Editing an antibody Fv against a GIN domain-containing protein

The binder covers a patch of strands and adjoining loops on a GIN domain-containing protein from Xanthomonadaceae. The strands present several aspartates alongside isoleucine and valine, while the loops are rich in serine and glycine.

Target sequence: LVGSGDLKAREVHGAAEVAKVQSGEIKLHGVAGNIKIGTIGSGDVDIRDVQGNVNVESVASGALNVRKVRGDLSVAHKGSGDIDVSEVSGSTRVPTDK

Starting antibody Fv: VH: QVQLVQSGAEVKKPGASVKVSCKASGYSFTYSNIHWVRQAPGQGLEWIGKIWSPSGETHFNQKFEDRATLTVDRSTSTVYMELSSLRSEDTAVYYCAKRPVAALAYWGQGTTVTVSS VL: DIQMTQSPSSLSASVGDRVTITCRTSGNVYSKVAWYQQKPGKAPKLLIYNANTLQDAVPSRFSGSGSGTDYTLTISSLQPEDFATYYCQHYYDSPFTFGGGTKVEIK

Modelled complex:
């Protein structure tokens, strides 16, 4: 759980899991394992250089920026927020229906 | 390097429509959002709306919802903003912009739209 | 819609002065506030986001503060290149809205 505070992590040797991001800013750069994020409210999440998969349950009004993922990327639900994704080696599954 | 390059200046009469293009270059266009903002002469900035490239899903400032249309051509990495039923108060510089982090960090050079009778 | 009330609308200052610009919101925006600098004929340039985070390559004389409904941009020692118009903006929810702008002029 990350409330309105910020979290910055670089060169994480294992996995990272964040249940909820409210209004804070999360930066996860250089992650060897998988990343799992539950809900992104109005906060902002920047993910880069992941060796595993990235799974995000939902993005409400905040932002999700993902770059350089060796595995798969999935985002189950998207509200009015912005999602920006590039350089995913596996599959990319993001909401594409209106 | 992310770049947004917009089409050239336009002069229109009241009642006409204008369509401004914004060509993106860089890695993120396929899964990205483009925002549109305008600025009347001597005035501040006004957010028009945004478009989500994969689906074409749009969100507008209610002020423009009835007259503005955003479309995307994924094959050319280009977004279009069309404003119909133009009035003199629509005279403005129209910008496209991109929010890869939190706020609008990348902006096009602007397109001047002049509406005169 | 959340409105941004920016003050002052203009100010005159000398090189070296400390400049403070304020922005008041009609509802809580939870620090989702950006500050932009704009020079004539140019697109806005992002300075500050998340209320107090400096964008890359922006000089450290620029700083942001505030929470809830009250936000401030400060230039600690004004330089010749800082004469411009400054805008606050919230990006908490749709629609995004901007303040009316503050023109900073040479005294």
């Amino acid at each position: 759980l990350v409330g309105s505070g910020d979290l910055k992590a670089r060169e994480v040797h294992g996995a990272a899991e964040v249940a909820k991001v409210q209004s804070g800013e999360i930066k996860l750069h250089g992650v060897a394992g998988n990343i799992k994020i539950g809900t992104i409210g109005s906060g902002d999440v920047d993910i880069r250089d992941v060796q595993g998969n990235v799974n995000v349950e939902s993005v409400a009004s905040g932002a999700l920026n993902v770059r350089k993922v060796r595995g798969d990327l999935s985002v189950a639900h998207k509200g009015s927020g912005d999602i920006d994704v590039s350089e995913v080696s596996g599959s990319t599954r993001v909401p594409t229906d209106k | 390097q992310v770049q947004l390059v917009q089409s050239g200046a336009e002069v229109k009469k009241p009642g006409a429509s204008v369509k401004v293009s914004c060509k993106a270059s860089g890695y993120s266009f396929t899964y990205s959002n483009i925002h549109w903002v305008r600025q009347a002469p001597g005035q501040g900035l006004e957010w028009i709306g945004k478009i989500w490239s994969p689906s074409g899903e749009t969100h507008f400032n209610q002020k423009f919802e009835d007259r503005a249309t955003l479309t995307v051509d994924r094959s050319t990495s280009t977004v279009y903003m069309e404003l119909s039923s133009l009035r003199s108060e629509d005279t403005a510089v129209y910008y496209c912009a991109k929010r890869p982090v939190a706020a609008l960090a990348y902006w096009g050079q602007g397109t001047t739209v002049t509406v005169s009778s | 819609d959340i409105q941004m009330t920016q003050s002052p609308s203009s100010l005159s200052a000398s090189v070296g002065d400390r400049v403070t610009i304020t922005c008041r919101t009609s509802g809580n925006v939870y620090s989702k506030v950006a500050w932009y600098q704009q020079k004539p004929g140019k697109a806005p340039k992002l300075l500050i986001y998340n209320a107090n985070t400096l964008q890359d390559a922006v000089p450290s004389r620029f700083s942001g503060s505030g929470s809830g409904t009250d936000y401030t941009l400060t230039i600690s020692s004004l330089q010749p290149e800082d004469f411009a118009t400054y805008y606050c903006q919230h990006y908490y929810d749709s629609p995004f809205t901007f303040g009316g702008g503050t023109k900073v002029e040479i005294k």

All structures and effects on binding described here come from computation, not experiment. Numbering is sequential along each chain. Binder residues are labelled VH or VL, and all others belong to the target. Each design adds one edit to the template, meaning the best design so far, and is compared with it.

Q: VL Tyr30, in CDR-L1, only grazes the target's Ser23. Predict the outcome of VL Y30D on complex formation.

A: Complex formation is predicted to be about the same, and the template stays. The aspartate packs against Ser23, which suggests that this loop contact does not need an aromatic ring.

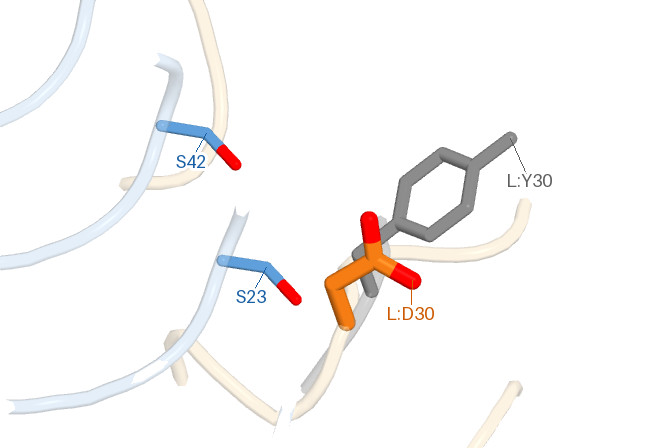
VL Y30D near Ser23 and Ser42, with the old side chain gray, the new one orange and the target's residues blue. Only one of the repeated predictions is pictured each time, with dashes for its possible hydrogen bonds; some don't hold up in repeat predictions, and the text doesn't count them.

Q: VH His35, in CDR-H1, hydrogen-bonds to Asp82 on a target strand. Does the VH H35F design lose affinity?

A: Yes, a large loss is predicted, and the edit is dropped. The modelled complex has no reliable arrangement. Phenylalanine cannot donate a hydrogen bond, so it probably deprives the carboxylate of a partner.

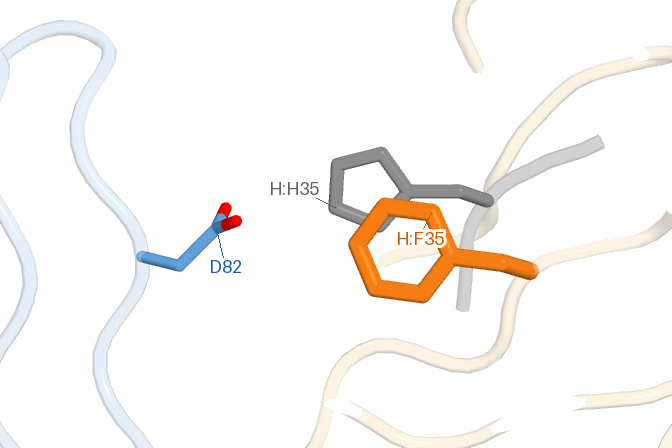
VH H35F beside target Asp82.

Q: VL Asn50, in CDR-L2, lightly brushes Asp6 and Glu25. Suppose VL N50W were introduced. What would happen to binding?

A: Little change is predicted, and the template stays. Tryptophan lies across Ser23, Gly24, Glu25, Gly43 and Asp44 and hydrogen-bonds to Asp44. Meanwhile VL Lys32 leaves Ser23 for the backbone of Ser42, a shift that may offset the broader contact.

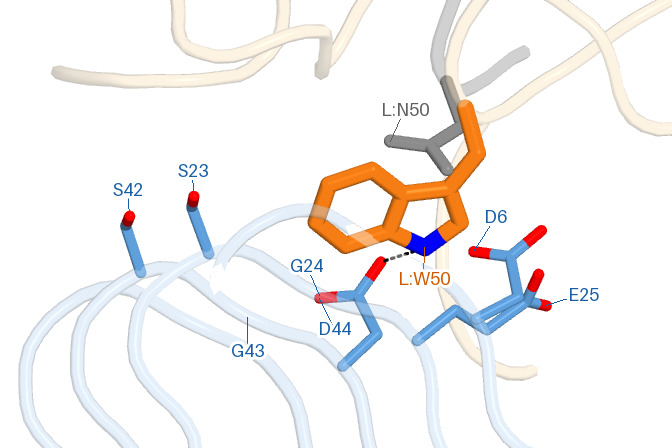
VL N50W with target Asp6, Ser23 to Glu25 and Ser42 to Asp44.

Q: VH Ala102, in CDR-H3, makes marginal contact with Asp44. Is the VH A102G design a stronger or weaker binder than the template?

A: Stronger, by prediction, and it becomes the template. Glycine has the same marginal contact, so the contacts do not explain the gain. Removing the methyl group may let the loop settle more comfortably.

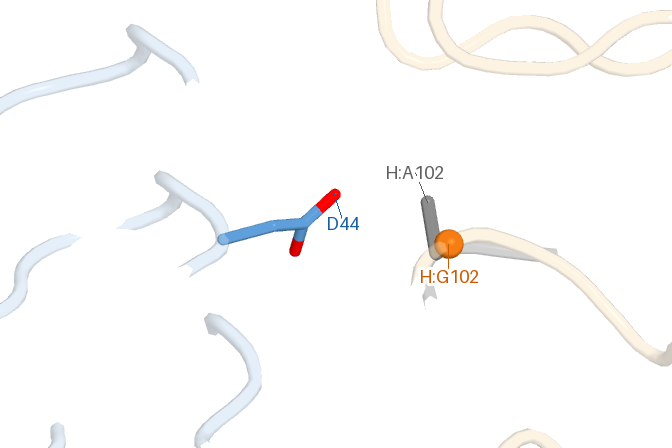
VH A102G beside target Asp44.

Q: VH Ser55, in CDR-H2, rests against Thr96 in a target loop. Does the VH S55N design bind more tightly than the template does?

A: Yes, tighter binding is predicted, and the edit is carried forward. Asparagine keeps that contact, hydrogen-bonds to the Thr96 backbone and packs against the target's Lys98, to which its own backbone also bonds. Nearby, VH Asn33 gains a hydrogen bond to Asp84, and VH Trp52 moves its hydrogen bond from the backbone of Pro95 to that of Ile83 while packing against Pro95. The longer amide probably reaches the loop better and helps seat its neighbours.

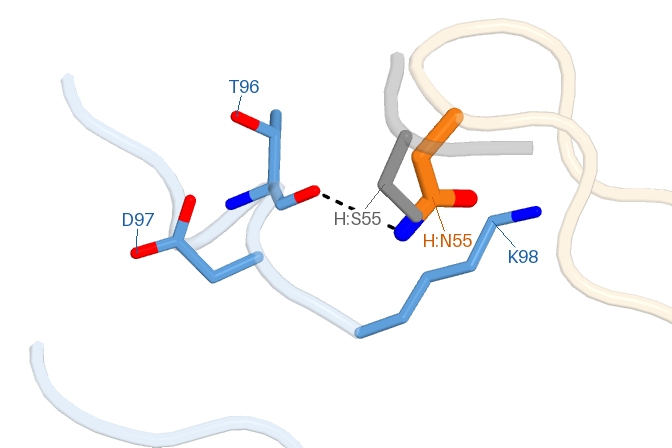
VH S55N with target Thr96, Asp97 and Lys98.

Q: VH Trp52, in CDR-H2, nestles among Lys78, Ile83, Val94, Pro95 and Thr96 and hydrogen-bonds to the Ile83 backbone. Predict the outcome of VH W52Y on complex formation.

A: Complex formation is predicted to be disfavoured, so tryptophan stays. Tyrosine packs only against Lys78 and bonds to the Pro95 backbone. VH Asn55 gains a bond to the Asp97 backbone, but VH Asn33 loses its side-chain bond to Asp84. The smaller ring seems unable to span the nonpolar surface between strand and loop.

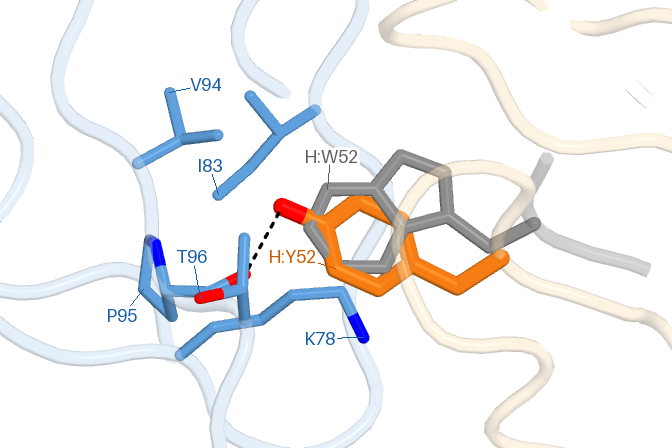
VH W52Y with target Lys78, Ile83, Val94, Pro95 and Thr96.

Q: VH Asn33, in CDR-H1, lies against Asp82, hydrogen-bonds to the Ile83 backbone, and bonds to Asp84 through its side chain and backbone. Does the VH N33E design lose affinity?

A: Yes, predicted affinity falls sharply, and the edit is discarded. No dependable binding pose emerges. A longer, negatively charged side chain would probably be repelled by Asp82 and Asp84.

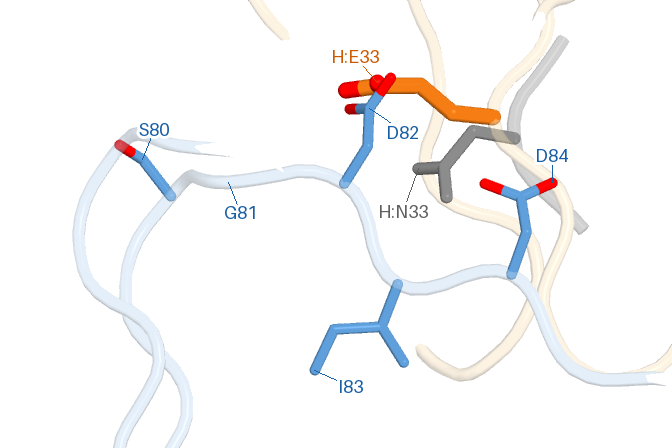
VH N33E laid onto the template's pose, with target Ser80 to Asp84.

Q: Suppose VH N33H were introduced at that same contact with Asp82, Ile83 and Asp84. What would happen to binding?

A: It is predicted to weaken greatly, and the template stays. Histidine preserves the Asp82 packing and the bond to the Ile83 backbone but no longer bonds to Asp84. Its ring, although polar, may be too bulky to sit as the amide does.

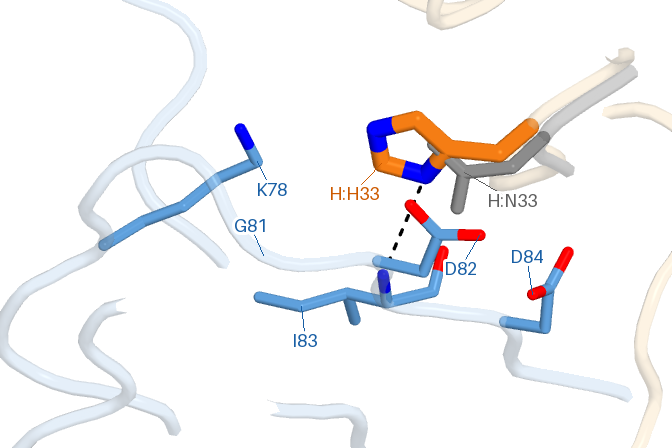
VH N33H with target Lys78 and Gly81 to Asp84.

Q: VL Tyr91, in CDR-L3, just reaches Asp44. Is the VL Y91F design a stronger or weaker binder than the template?

A: Much weaker, as modelled, so tyrosine stays. Phenylalanine only skims Ser42. Hydrogen bonds form from VL Asn50 to Asp44 and from the VL Tyr92 backbone to Ser61, while VL Lys32 loses its bond to the Ser23 backbone. These shifts do not account for so large a drop, though the hydroxyl might help organise the binder's own loops.

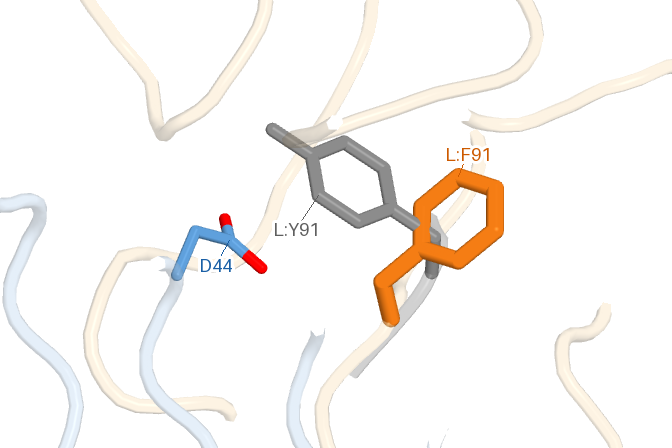
VL Y91F beside target Asp44.

Q: In the current template, which carries VH A102G + S55N, VH His35 still hydrogen-bonds to Asp82. Does a VH H35F design on this background bind more tightly than the template does?

A: No, it is predicted to bind far less tightly and is set aside. Phenylalanine hardly meets Asp82, VH Lys50 and VH His59 lose Ser80, and VH Trp52 loses Pro95. New contacts elsewhere with Asp84, Asn65 and Gly43 apparently cannot compensate. Results on both backgrounds suggest that Asp82 needs a polar partner here.

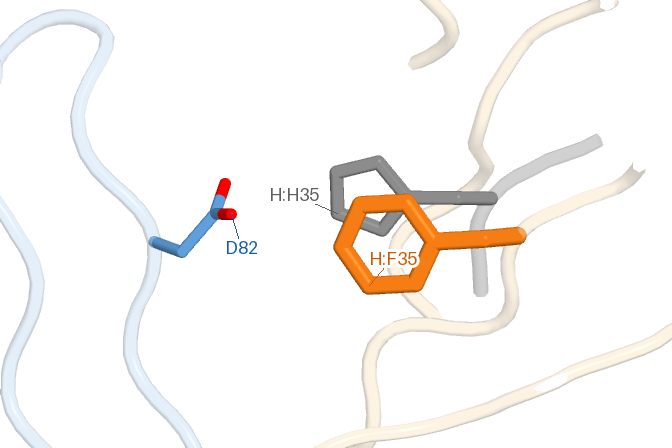
VH H35F with target Asp82.

Q: VH Asn33 packs against Asp82, with its amide bonded to Asp84 and the Ile83 backbone. Predict the outcome of VH N33L on complex formation.

A: Complex formation is predicted to be strongly disfavoured, and the template stays. Leucine retains the Asp82 packing and its own backbone bond to Asp84, and VL Asn50 gains a bond to Asp6, but the amide's hydrogen bonds vanish. A roughly similar shape seems insufficient without polar atoms.

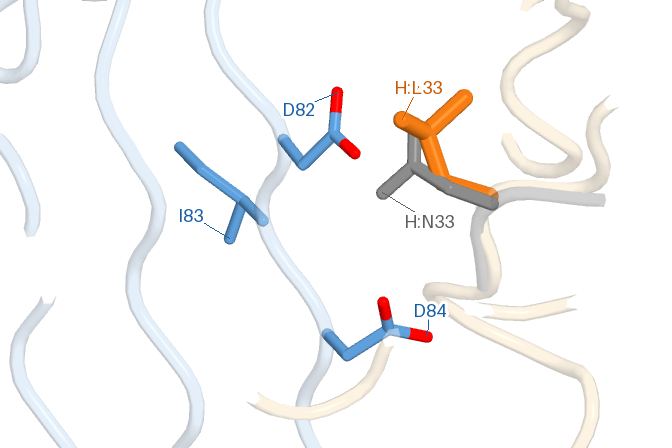
VH N33L with target Asp82, Ile83 and Asp84.

Q: VH Val101, in CDR-H3, sits against the strand residues Asp46 and Asn65. Does the VH V101H design lose affinity?

A: Yes, the computed loss is large, so valine stays. Histidine makes only faint contact with Asp46, and the salt bridge from VH Arg99 to Asp44 disappears. The larger ring may displace a loop that compact valine allows to lie close.

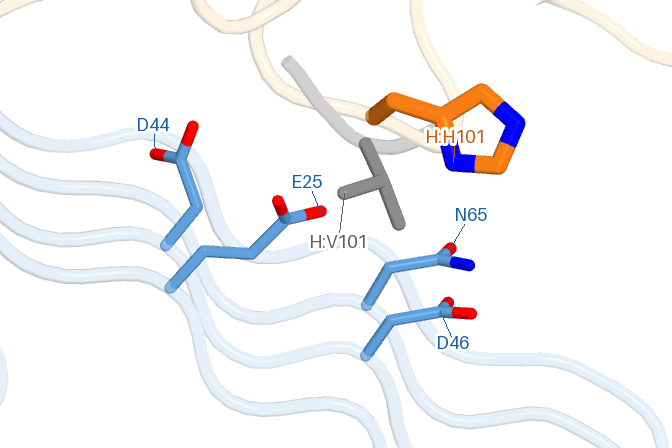
VH V101H with target Glu25, Asp44, Asp46 and Asn65.

Q: VH Ser28, in CDR-H1, packs against Ser86. Suppose VH S28K were introduced. What would happen to binding?

A: It is expected to weaken considerably, and the edit is dropped. Lysine gives up Ser86 and merely brushes Val85, while VH Trp52 loses Thr96. A short side chain may fit better here, although these changes hardly explain the size of the effect.

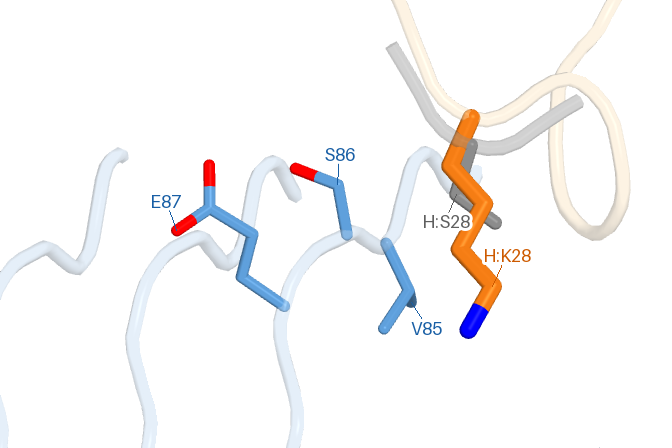
VH S28K with target Val85, Ser86 and Glu87.

Q: VH Trp52 spans Lys78, Ile83 and Val94 to Thr96 and bonds to the Ile83 backbone. Is the VH W52Q design a stronger or weaker binder than the template?

A: Far weaker, by prediction, and the template stays. The binder cannot be placed on the target with confidence. Glutamine can donate a hydrogen bond, as tyrosine can, so what both lack is probably the broad face of the indole.

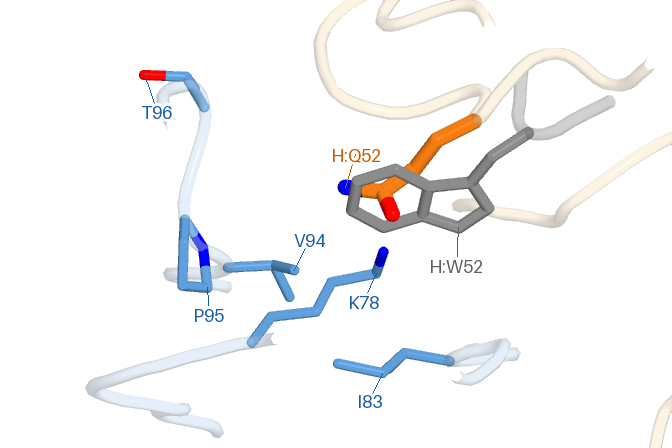
VH W52Q with target Lys78, Ile83 and Val94 to Thr96.

Q: In the current template, VL Asn50 packs against Glu25 and hydrogen-bonds to it. Does the VL N50F design bind more tightly than the template does?

A: No, it is predicted to bind about as tightly, and asparagine stays. Phenylalanine trades the hydrogen bond for packing across Asp6, Gly24 and Glu25, and VL Lys32 switches its bond from the backbone of Ser23 to that of Ser42. As with tryptophan, there seems to be room for a ring but no net reward.

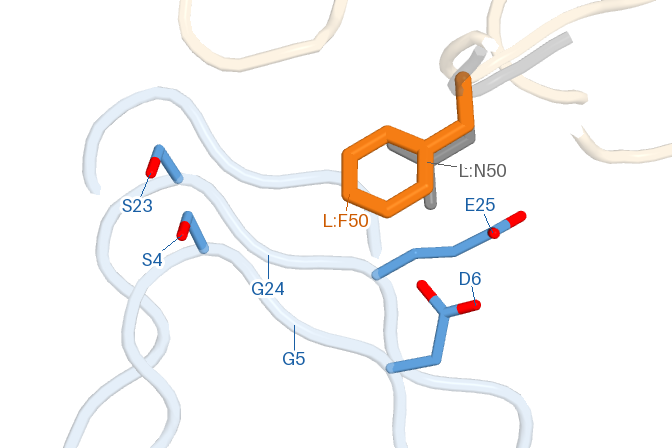
VL N50F with target Ser4 to Asp6 and Ser23 to Glu25.

Q: VH Asn33 engages the strand from Asp82 to Asp84. Predict the outcome of VH N33S on complex formation.

A: Complex formation is predicted to be disfavoured, and the template stays. Serine keeps the Asp82 packing and its own backbone bond to Asp84 but lacks the amide's bonds, while the VH Gly102 backbone gains a bond to Asp44. Being small, neutral and polar may explain why serine costs less than glutamate, histidine or leucine.

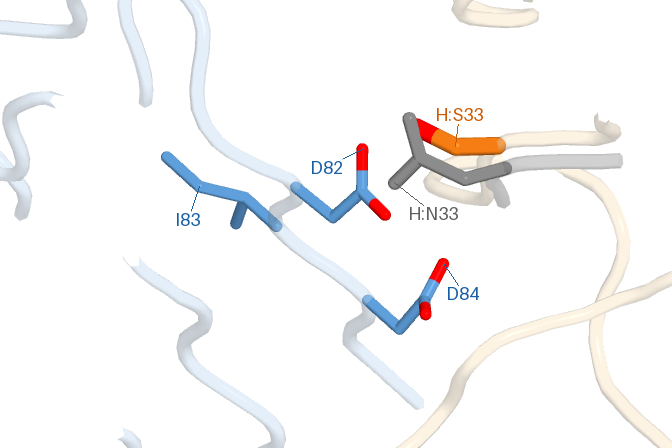
VH N33S with target Asp82, Ile83 and Asp84.

Q: VH Tyr31, in CDR-H1, makes a backbone-to-backbone hydrogen bond with Val85 and lies against Val85, Thr92 and Val94. Does the VH Y31I design lose affinity?

A: No, it gains predicted affinity and becomes the template. Isoleucine keeps the backbone bond and the contacts with Val85 and Val94, and exchanges Thr92 for Ile83. A branched aliphatic side chain probably fits this nonpolar cluster more snugly.

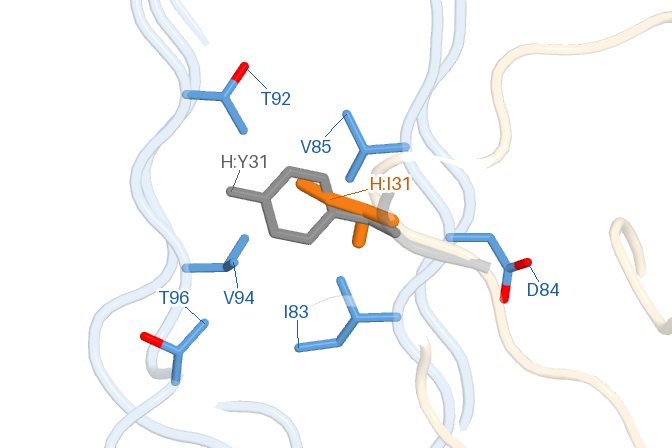
VH Y31I with target Ile83 to Val85, Thr92, Val94 and Thr96.

The best design overall carries VH Y31I + S55N + A102G. It is predicted to bind far better than the starting Fv, with moderate confidence in the modelled interface.

Final design: VH: QVQLVQSGAEVKKPGASVKVSCKASGYSFTISNIHWVRQAPGQGLEWIGKIWSPNGETHFNQKFEDRATLTVDRSTSTVYMELSSLRSEDTAVYYCAKRPVGALAYWGQGTTVTVSS VL: DIQMTQSPSSLSASVGDRVTITCRTSGNVYSKVAWYQQKPGKAPKLLIYNANTLQDAVPSRFSGSGSGTDYTLTISSLQPEDFATYYCQHYYDSPFTFGGGTKVEIK

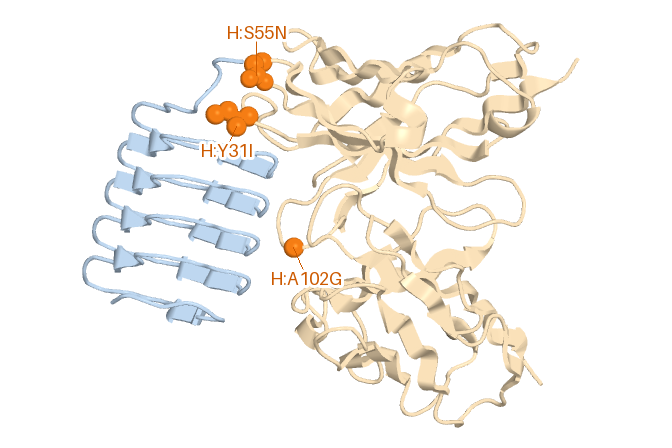
The whole final complex, with the target pale blue, the binder pale orange and the side chains that differ from the start as orange spheres.

The predictions favour a binder that matches the alternating acidic and nonpolar residues of the strand from Asp82 to Val85. The aspartates suit a compact, neutral amide at VH 33 and a hydrogen-bonding histidine at VH 35, both bonded to Asp82 in the final model. The nonpolar surface around Ile83 and Val94 suits isoleucine at VH 31 and tryptophan at VH 52, with asparagine at VH 55 reaching the Thr96 backbone.

Salt bridges accompany these contacts, although no edit tests them directly: VH Lys50 and VH Arg99 meet Asp82, VH Lys98 meets Asp84, VH Arg99 and VL Lys32 meet Asp44, and VH Glu57 meets Lys78. The predictions also favour small residues at VH Ser28, VH Val101 and VH Gly102, and keeping the hydroxyl of VL Tyr91. VL 30 and VL 50 tolerate the replacements tried without benefit. The changes to avoid, as modelled, are placing negative charge or nonpolar side chains against Asp82 and Asp84, shrinking VH Trp52, and adding bulk where a small residue already packs against the target.